# Substitutions in a nanobody against an Ilumatobacter PRC-barrel protein

The target was a PRC-barrel domain-containing protein from Ilumatobacter.

Target sequence: MSEHLPHSTSYRGHDVVDPTHRLIGTISDVVFDDHGDPQWAVVDLGLLRSSHYLPVASGYMTESGEFVVPFDKKVVKSAPKVERNHVVDATVSRELERHYELT

Starting nanobody (VHH), numbered sequentially along the chain: QVKLEESGGGSVQAGGSLRLSCAASGHTSNILPMGWFRQVPGKEREGVARIFINFNIAWYADSVRDRFTISQDNAKNTVYLQMNSLKLEDTAIYYCTLVRILDFRTGEAEEVWGQGTQVTVSS

Backbone model:
């Protein structure tokens, strides 16, 4: 069965894994840039009860629905935490880019 | 479309070395990882090594860790797999693969496979 997924639901609910397929967390939301493209995923770290931002552009989705990223759980856990609203302003964006070495 | 040019396979005695290379050309935008899977006929293919190009982070299967090294060449979309201390169990068809992101809005990606390169390790 072929699936055509909407933009915001393409990532939600999918597990995030490192390249050895160890679980990092689960995507609960997506933050979009000014052009309406996905930029950051909000990843819930399960038993740690914290959520952190993850760059969407750094990963890919497998056929089995796992989102593979080149980061281990420790890197994601140390990223800026998600606050009340899933807002990524310019300051948070620069912190995230620095943390994940995107620039 | 994207085209993969593979080279470097062949036969070697156990304990020897081989170096595989794979160059991507054509529609090479948005490549995220490149690397190798291998397959023994009649068995499922398995990942061997991958490199996430823009992050220069390498991953290795446990069975090849410390014996194989993956590397990339100065944004030529070319990766190399140095295979040292080869064992009989490394005998397989080695497929260069890459993942290209087709649509960041949906997460859609394309996995591209080369034609495969035989590696044969003999005692």
């Amino acid at each position: 069965m072929s699936e055509h997924l909407p933009h915001s639901t393409s990532y939600r609910g999918h597990d995030v894994v490192d390249p050895t397929h160890r679980l990092i967390g689960t995507i609960s939301d997506v933050v979009f840039d000014d052009h309406g493209d996905p930029q950051w995923a909000v990843v819930d770290l399960g038993l740690l009860r914290s959520s952190h931002y993850l760059p969407v552009a750094s990963g890919y989705m497998t056929e089995s629905g796992e989102f593979v990223v080149p980061f281990d759980k420790k890197v994601v856990k140390s990223a800026p935490k998600v606050e009340r609203n899933h807002v990524v302003d310019a300051t948070v964006s620069r912190e995230l880019e620095r943390h994940y070495e995107l620039t | 479309q994207v085209k993969l040019e593979e080279s470097g396979g062949g036969s070697v005695q156990a304990g020897g070395s081989l170096r595989l290379s794979c160059a991507a050309s054509g529609h090479t935008s948005n490549i995220l990882p490149m690397g190798w899977f291998r397959q023994v006929p009649g068995k499922e293919r398995e990942g061997v090594a991958r490199i996430f190009i823009n992050f220069n982070i390498a991953w290795y299967a446990d069975s090849v860790r410390d014996r194989f090294t993956i590397s990339q060449d100065n944004a030529k979309n070319t990766v190399y797999l140095q295979m040292n201390s080869l064992k009989l169990e490394d005998t397989a068809i080695y497929y260069c693969t890459l993942v290209r992101i087709l649509d960041f809005r949906t997460g859609e990606a394309e996995e591209v496979w080369g034609q495969g390169t035989q590696v044969t390790v003999s005692s």

All structures and binding effects described here came from computation, and none was measured.

## Step 1: F52V+I101L

F52V in CDR2 and I101L in CDR3 were together predicted to weaken binding. Neither this variant nor the starting nanobody could be placed reliably on the target, so no contacts explained the result. The starting design remained the baseline.

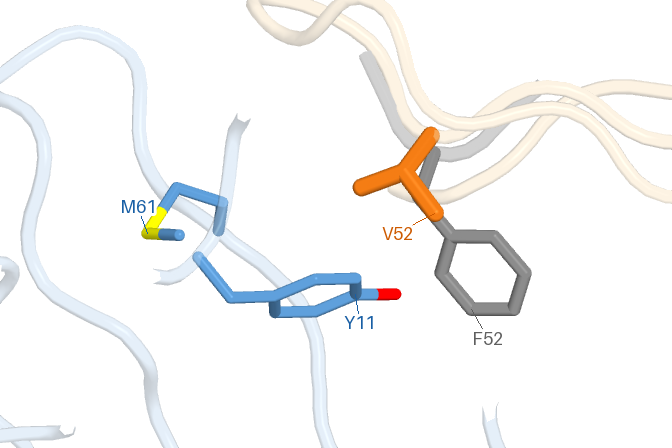
F52V near target Tyr11 and Met61, with the old binder laid onto the new pose (old side chain gray, new one orange, target residues blue). Throughout, dashed lines are the polar contacts of just the one model drawn; only those that persist from model to model count as bonds in the text.

## Step 2: G107R

G107R, in CDR3, was predicted to strengthen binding greatly, and a well-defined complex emerged. Arg107 lay against target Tyr11, Val56, Ala57, Tyr60 and Phe67 and hydrogen-bonded to the target backbone at Ala57 and Gly59, while its main chain paired with that of target Met61. Arginine's long stem and hydrogen-donating tip, both absent from glycine, plausibly anchored this particular design. The variant became the baseline.

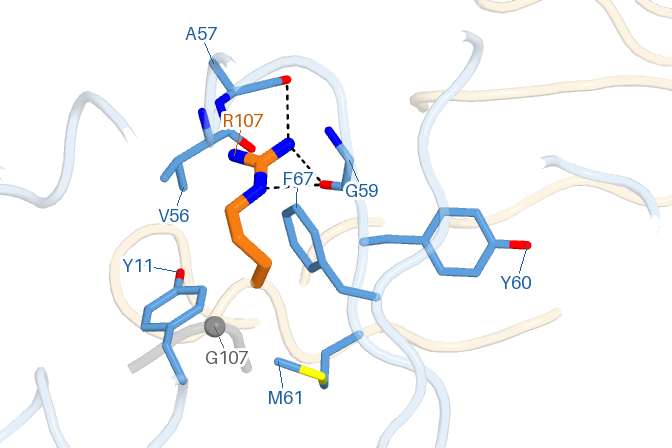
G107R among target Tyr11, Val56, Ala57, Gly59, Tyr60, Met61 and Phe67.

## Step 3: R105M+R107L

The CDR3 pair R105M+R107L was computed to be strongly unfavorable and was dropped. Binder Arg105 had rested against target His7 and Pro38 and formed a salt bridge with Asp37. Methionine could not supply that charge, nor leucine the side-chain hydrogen bonds of Arg107. Either loss may explain why the variant had no dependable pose.

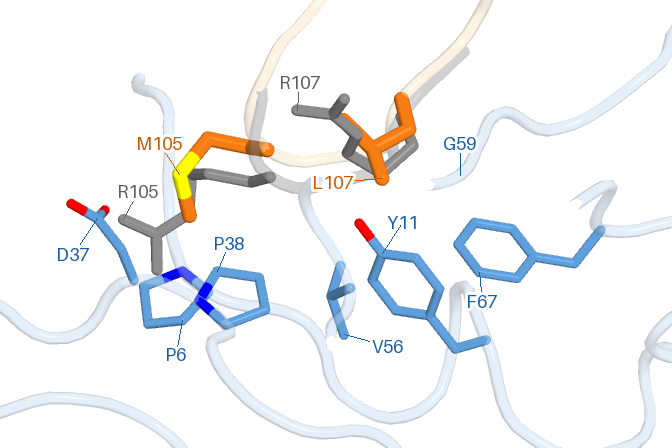
R105M and R107L with target Tyr11, Asp37, Pro38, Val56 and Phe67.

## Step 4: L32V+V99G+R105Q

L32V in CDR1, with V99G and R105Q in CDR3, was expected to hurt badly and was not kept. The binding mode became uncertain. In the baseline, binder Leu32 and Val99 both touched target Tyr60, so shrinking them may have uncovered its ring, while neutral glutamine could not preserve the salt bridge to target Asp37.

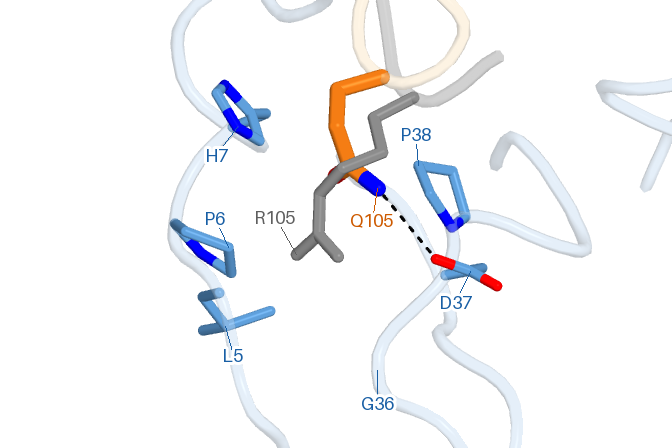
R105Q beside target His7, Gly36, Asp37 and Pro38.

## Step 5: S29D+P33V+F55L

S29D and P33V in CDR1, plus F55L in CDR2, were computed to be favorable, and all three entered the baseline. Binder position 29 had no lasting contact in either form, and Val33 met target Tyr60 as proline had. Phe55 had leaned on target Ser58 and Leu102, whereas Leu55 only grazed these, along with Pro70, Phe71 and Glu101. The contacts gave no clear reason for the gain.

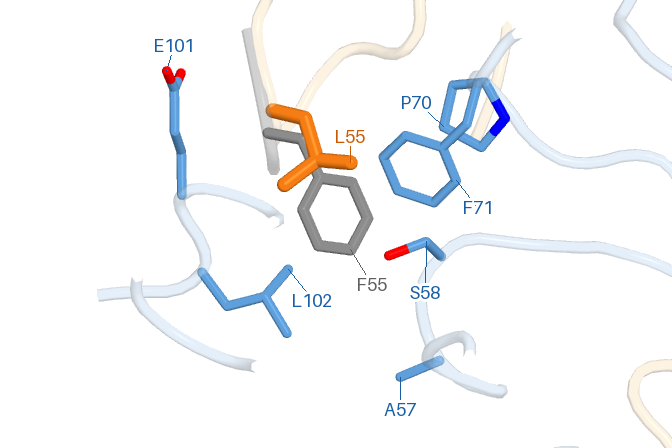
F55L near target Ser58, Pro70, Phe71, Glu101 and Leu102.

## Step 6: R50L+R105K+R107F

Combining R50L in CDR2 with R105K and R107F in CDR3 was predicted to weaken binding. Leu50 traded a hydrogen bond to target Tyr60 for contact with target Pro19, which binder Phe52 stopped touching. Lys105 kept the salt bridge but lost target Gly36 and Pro38. Phe107 retained the main-chain pairing with target Met61, without arginine's bonds to Ala57 and Gly59. The thinner hydrogen bonding was a possible cause, and the baseline stood.

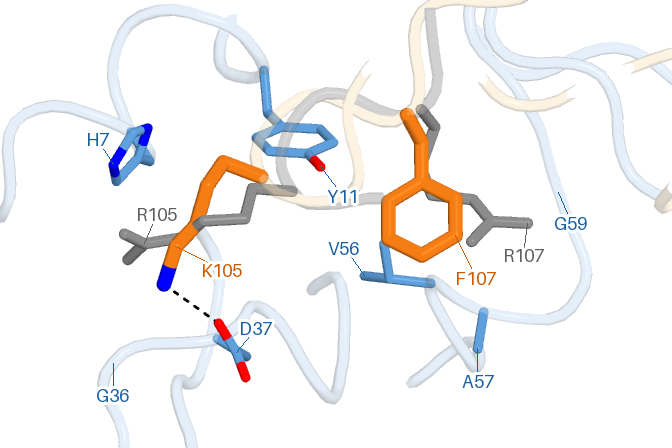
R105K and R107F with target His7, Tyr11, Asp37, Val56 and Ala57.

## Step 7: L32F+W59S+I101F

L32F+W59S+I101F, one substitution in each CDR, was expected to hurt and was set aside. Binder Trp59 had covered target Asp18, Pro19, Pro70, Phe71 and Asp72 and hydrogen-bonded to the Pro70 backbone; serine reached only Pro19. Both new phenylalanines touched target Tyr60, but binder Arg107 no longer did, and Arg105 lost its salt bridge. Scattered new contacts apparently did not offset these losses.

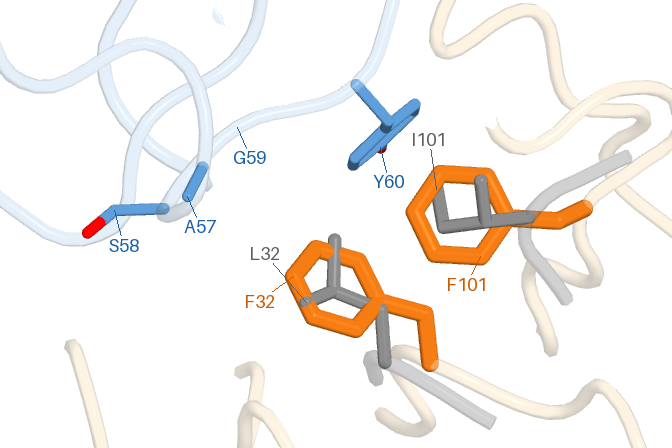
L32F and I101F near target Ala57, Ser58, Gly59 and Tyr60.

## Step 8: R107G

The CDR3 reversion R107G was computed to be roughly neutral. The arginine's side-chain contacts vanished, but Gly107 still paired with the target Met61 backbone and bonded through its main chain to target Tyr11. Binder Leu32 and Thr106 also picked up target Ser58 and Ser10, respectively. Given step 2, this suggested that the step 5 substitutions had made the interface less reliant on this side chain. The baseline kept Arg107.

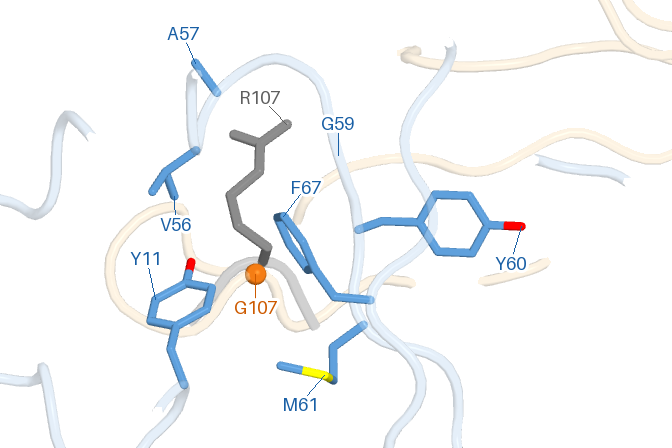
R107G among target Tyr11, Val56, Ala57, Tyr60, Met61 and Phe67.

## Step 9: W59L+V99M+A109K

W59L in CDR2, with V99M and A109K in CDR3, was predicted to weaken binding sharply and was discarded. No convincing complex formed. Leucine lacked tryptophan's broad ring and hydrogen-bond donor. Binder Val99 and Ala109 had both sat against target Tyr60, where longer side chains may not have fitted, but these effects could not be separated.

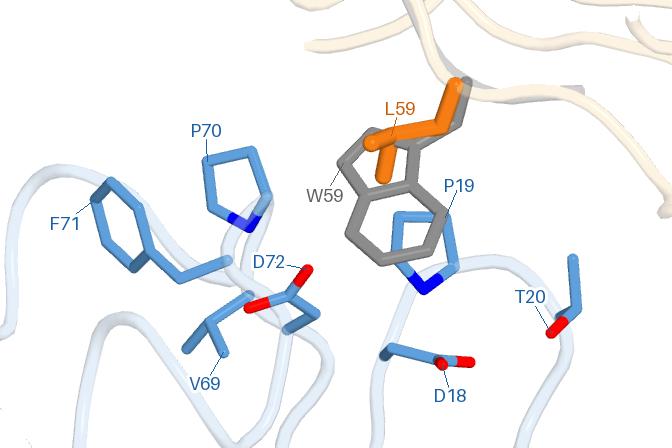
W59L laid onto the earlier design's pose, near target Asp18, Pro19, Pro70, Phe71 and Asp72.

## Step 10: I57V+R105T+T106Y

I57V in CDR2 and R105T+T106Y in CDR3 were computed to be highly unfavorable, leaving the baseline unchanged. The shorter Val57 lost hold of target Pro70. Thr105 still met target Tyr11 and Pro38 but gave up His7, Gly36 and the Asp37 salt bridge. Tyr106 gained packing against target His7 and Ser10, seemingly too little to compensate, while binder Leu32 and Ile101 slipped off target Gly59 and Tyr60, respectively.

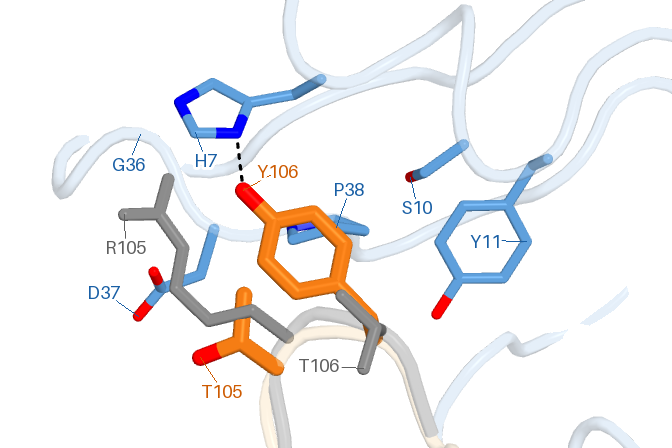
R105T and T106Y with target His7, Ser10, Tyr11, Asp37 and Pro38.

## Step 11: L32V

On its own, L32V in CDR1 was expected to make little difference. Leucine had contacted target Gly59 and Tyr60, whereas valine merely brushed Tyr60. Binder Arg107 also left that ring, but Phe52 reached it, and binder Thr106 and Ala109 gained backbone hydrogen bonds, perhaps evening the balance. L32V alone therefore seemed an unlikely cause of the step 4 result, although that baseline differed. Leu32 stayed.

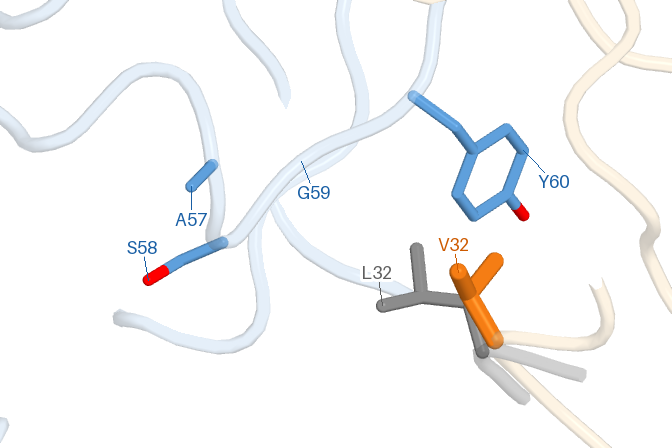
L32V beside target Ala57, Ser58, Gly59 and Tyr60.

## Step 12: L32V+F52Y+E108L

Joined by F52Y in CDR2 and E108L in CDR3, L32V was predicted to weaken binding considerably. Binder Phe52 had spanned target Pro19, Val69 and Pro70; tyrosine kept only Pro70, possibly because its hydroxyl suited this nonpolar patch poorly. Leu108 reached target Glu63, but Val32 made no stable contact and binder Arg107 lost target Tyr60 and Phe67. Step 11 pointed toward the two added substitutions or the combination. None was retained.

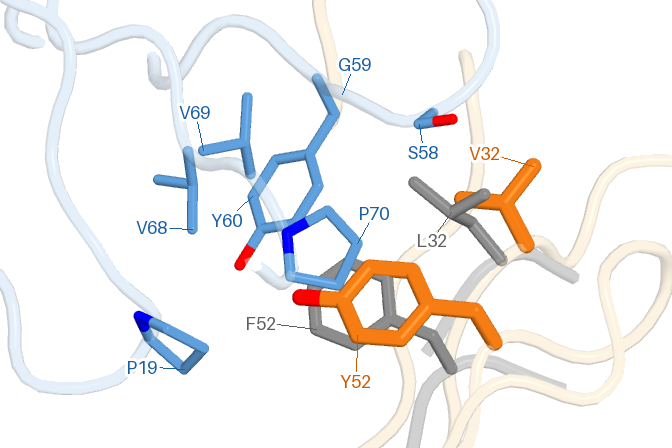
F52Y and L32V with target Pro19, Gly59, Tyr60, Val69 and Pro70.

## Step 13: L32S+V33Y+R107L

L32S+V33Y in CDR1, with R107L in CDR3, was expected to hurt severely, so the baseline held. The nanobody's placement became unreliable. All three replaced residues had touched target Tyr60, and a small polar serine, a bulky tyrosine and a branched leucine may together have spoiled the fit around it.

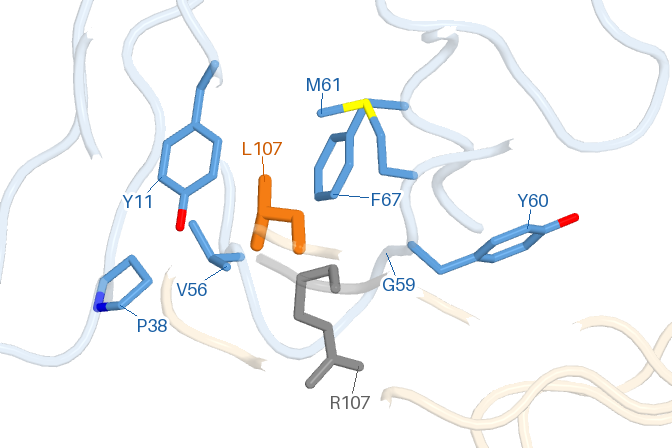
R107L near target Tyr11, Val56, Tyr60, Met61 and Phe67.

## Step 14: F52M+V99Q

F52M in CDR2 plus V99Q in CDR3 was computed to be very unfavorable and was not adopted. The nanobody docked differently, with Met52 against target Val30, Phe32, Pro38 and Val56, and Gln99 without a consistent partner. Removing an aromatic ring from the target's Pro19 and Pro70 patch while putting a polar amide beside its Tyr60 may have undermined the earlier arrangement.

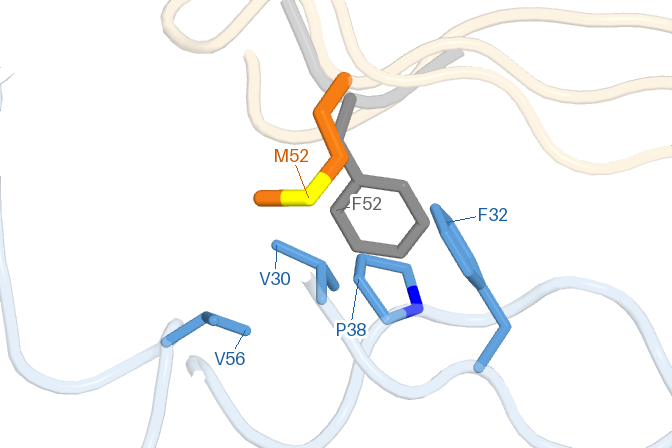
F52M with target Val30, Phe32, Pro38 and Val56, the old binder laid onto the new pose.

## Step 15: R50I+N54R

The CDR2 pair R50I+N54R was predicted to strengthen binding and joined the baseline. Ile50 exchanged arginine's hydrogen bond to target Tyr60 for nonpolar contact with target Pro19, and binder Val33 and Ile101 also left Tyr60. Position 54 had no persistent contact before or after. Packing against proline was a plausible benefit, but the substitutions were not tried separately, and Leu50 had made the same contact within the losing combination of step 6.

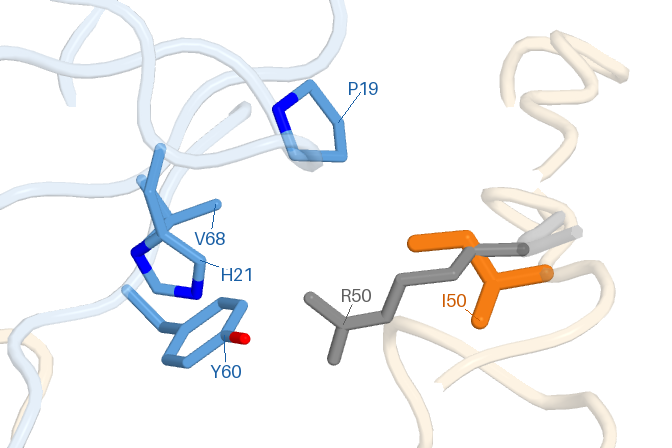
R50I near target Pro19, His21, Tyr60 and Val68.

## Step 16: I50E

I50E, in CDR2, was expected to hurt greatly and was rejected. No trustworthy pose remained. Glutamate replaced the hydrocarbon facing target Pro19 with a negative charge, probably costly to bury there, particularly near target Asp18.

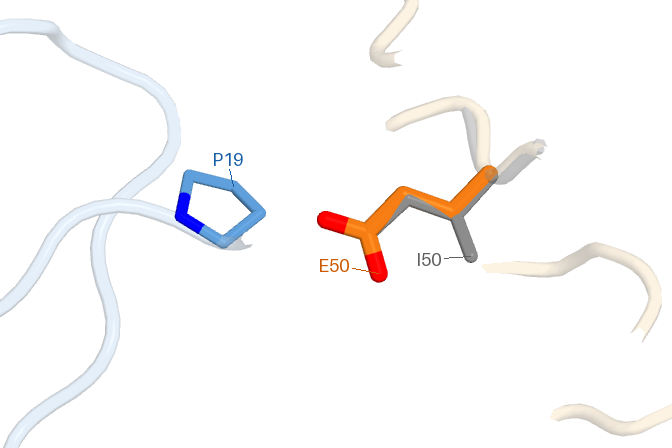
I50E beside target Pro19, with the variant laid onto the earlier design's pose.

## The resulting design and the target's preferences

The best design came from step 15 and carried S29D+P33V+R50I+N54R+F55L+G107R. It was predicted to bind far better than the start, through a confidently modelled interface that included a salt bridge from framework Asp62 to target Arg22.

Final sequence: QVKLEESGGGSVQAGGSLRLSCAASGHTDNILVMGWFRQVPGKEREGVAIIFIRLNIAWYADSVRDRFTISQDNAKNTVYLQMNSLKLEDTAIYYCTLVRILDFRTREAEEVWGQGTQVTVSS

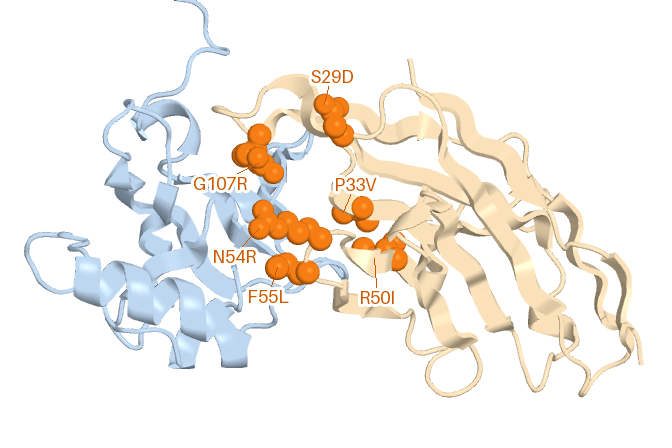
The whole final complex, with the target pale blue, the binder pale orange and side chains that differ from the start as orange spheres.

In CDR2, the predictions favored a hydrophobic face over target Pro19, Val69, Pro70 and Phe71, built from aromatic Phe52 and Trp59 and aliphatic Ile50 and Ile57. In CDR3, they favored Arg105 opposite target Asp37 and compact, nonpolar Val99 and Ala109 against target Tyr60. Most of these preferences were inferred from combined substitutions.

Binder Arg107, reaching the target backbone at Ala57 and Gly59, gave a large predicted gain in the starting design, although glycine later served about as well. Binder position 32 tolerated either leucine or valine. The clearest thing to avoid was glutamate at binder position 50. The predictions also disfavored every combination that replaced Phe52, Trp59, Val99 or Arg105, or that put leucine or phenylalanine at position 107.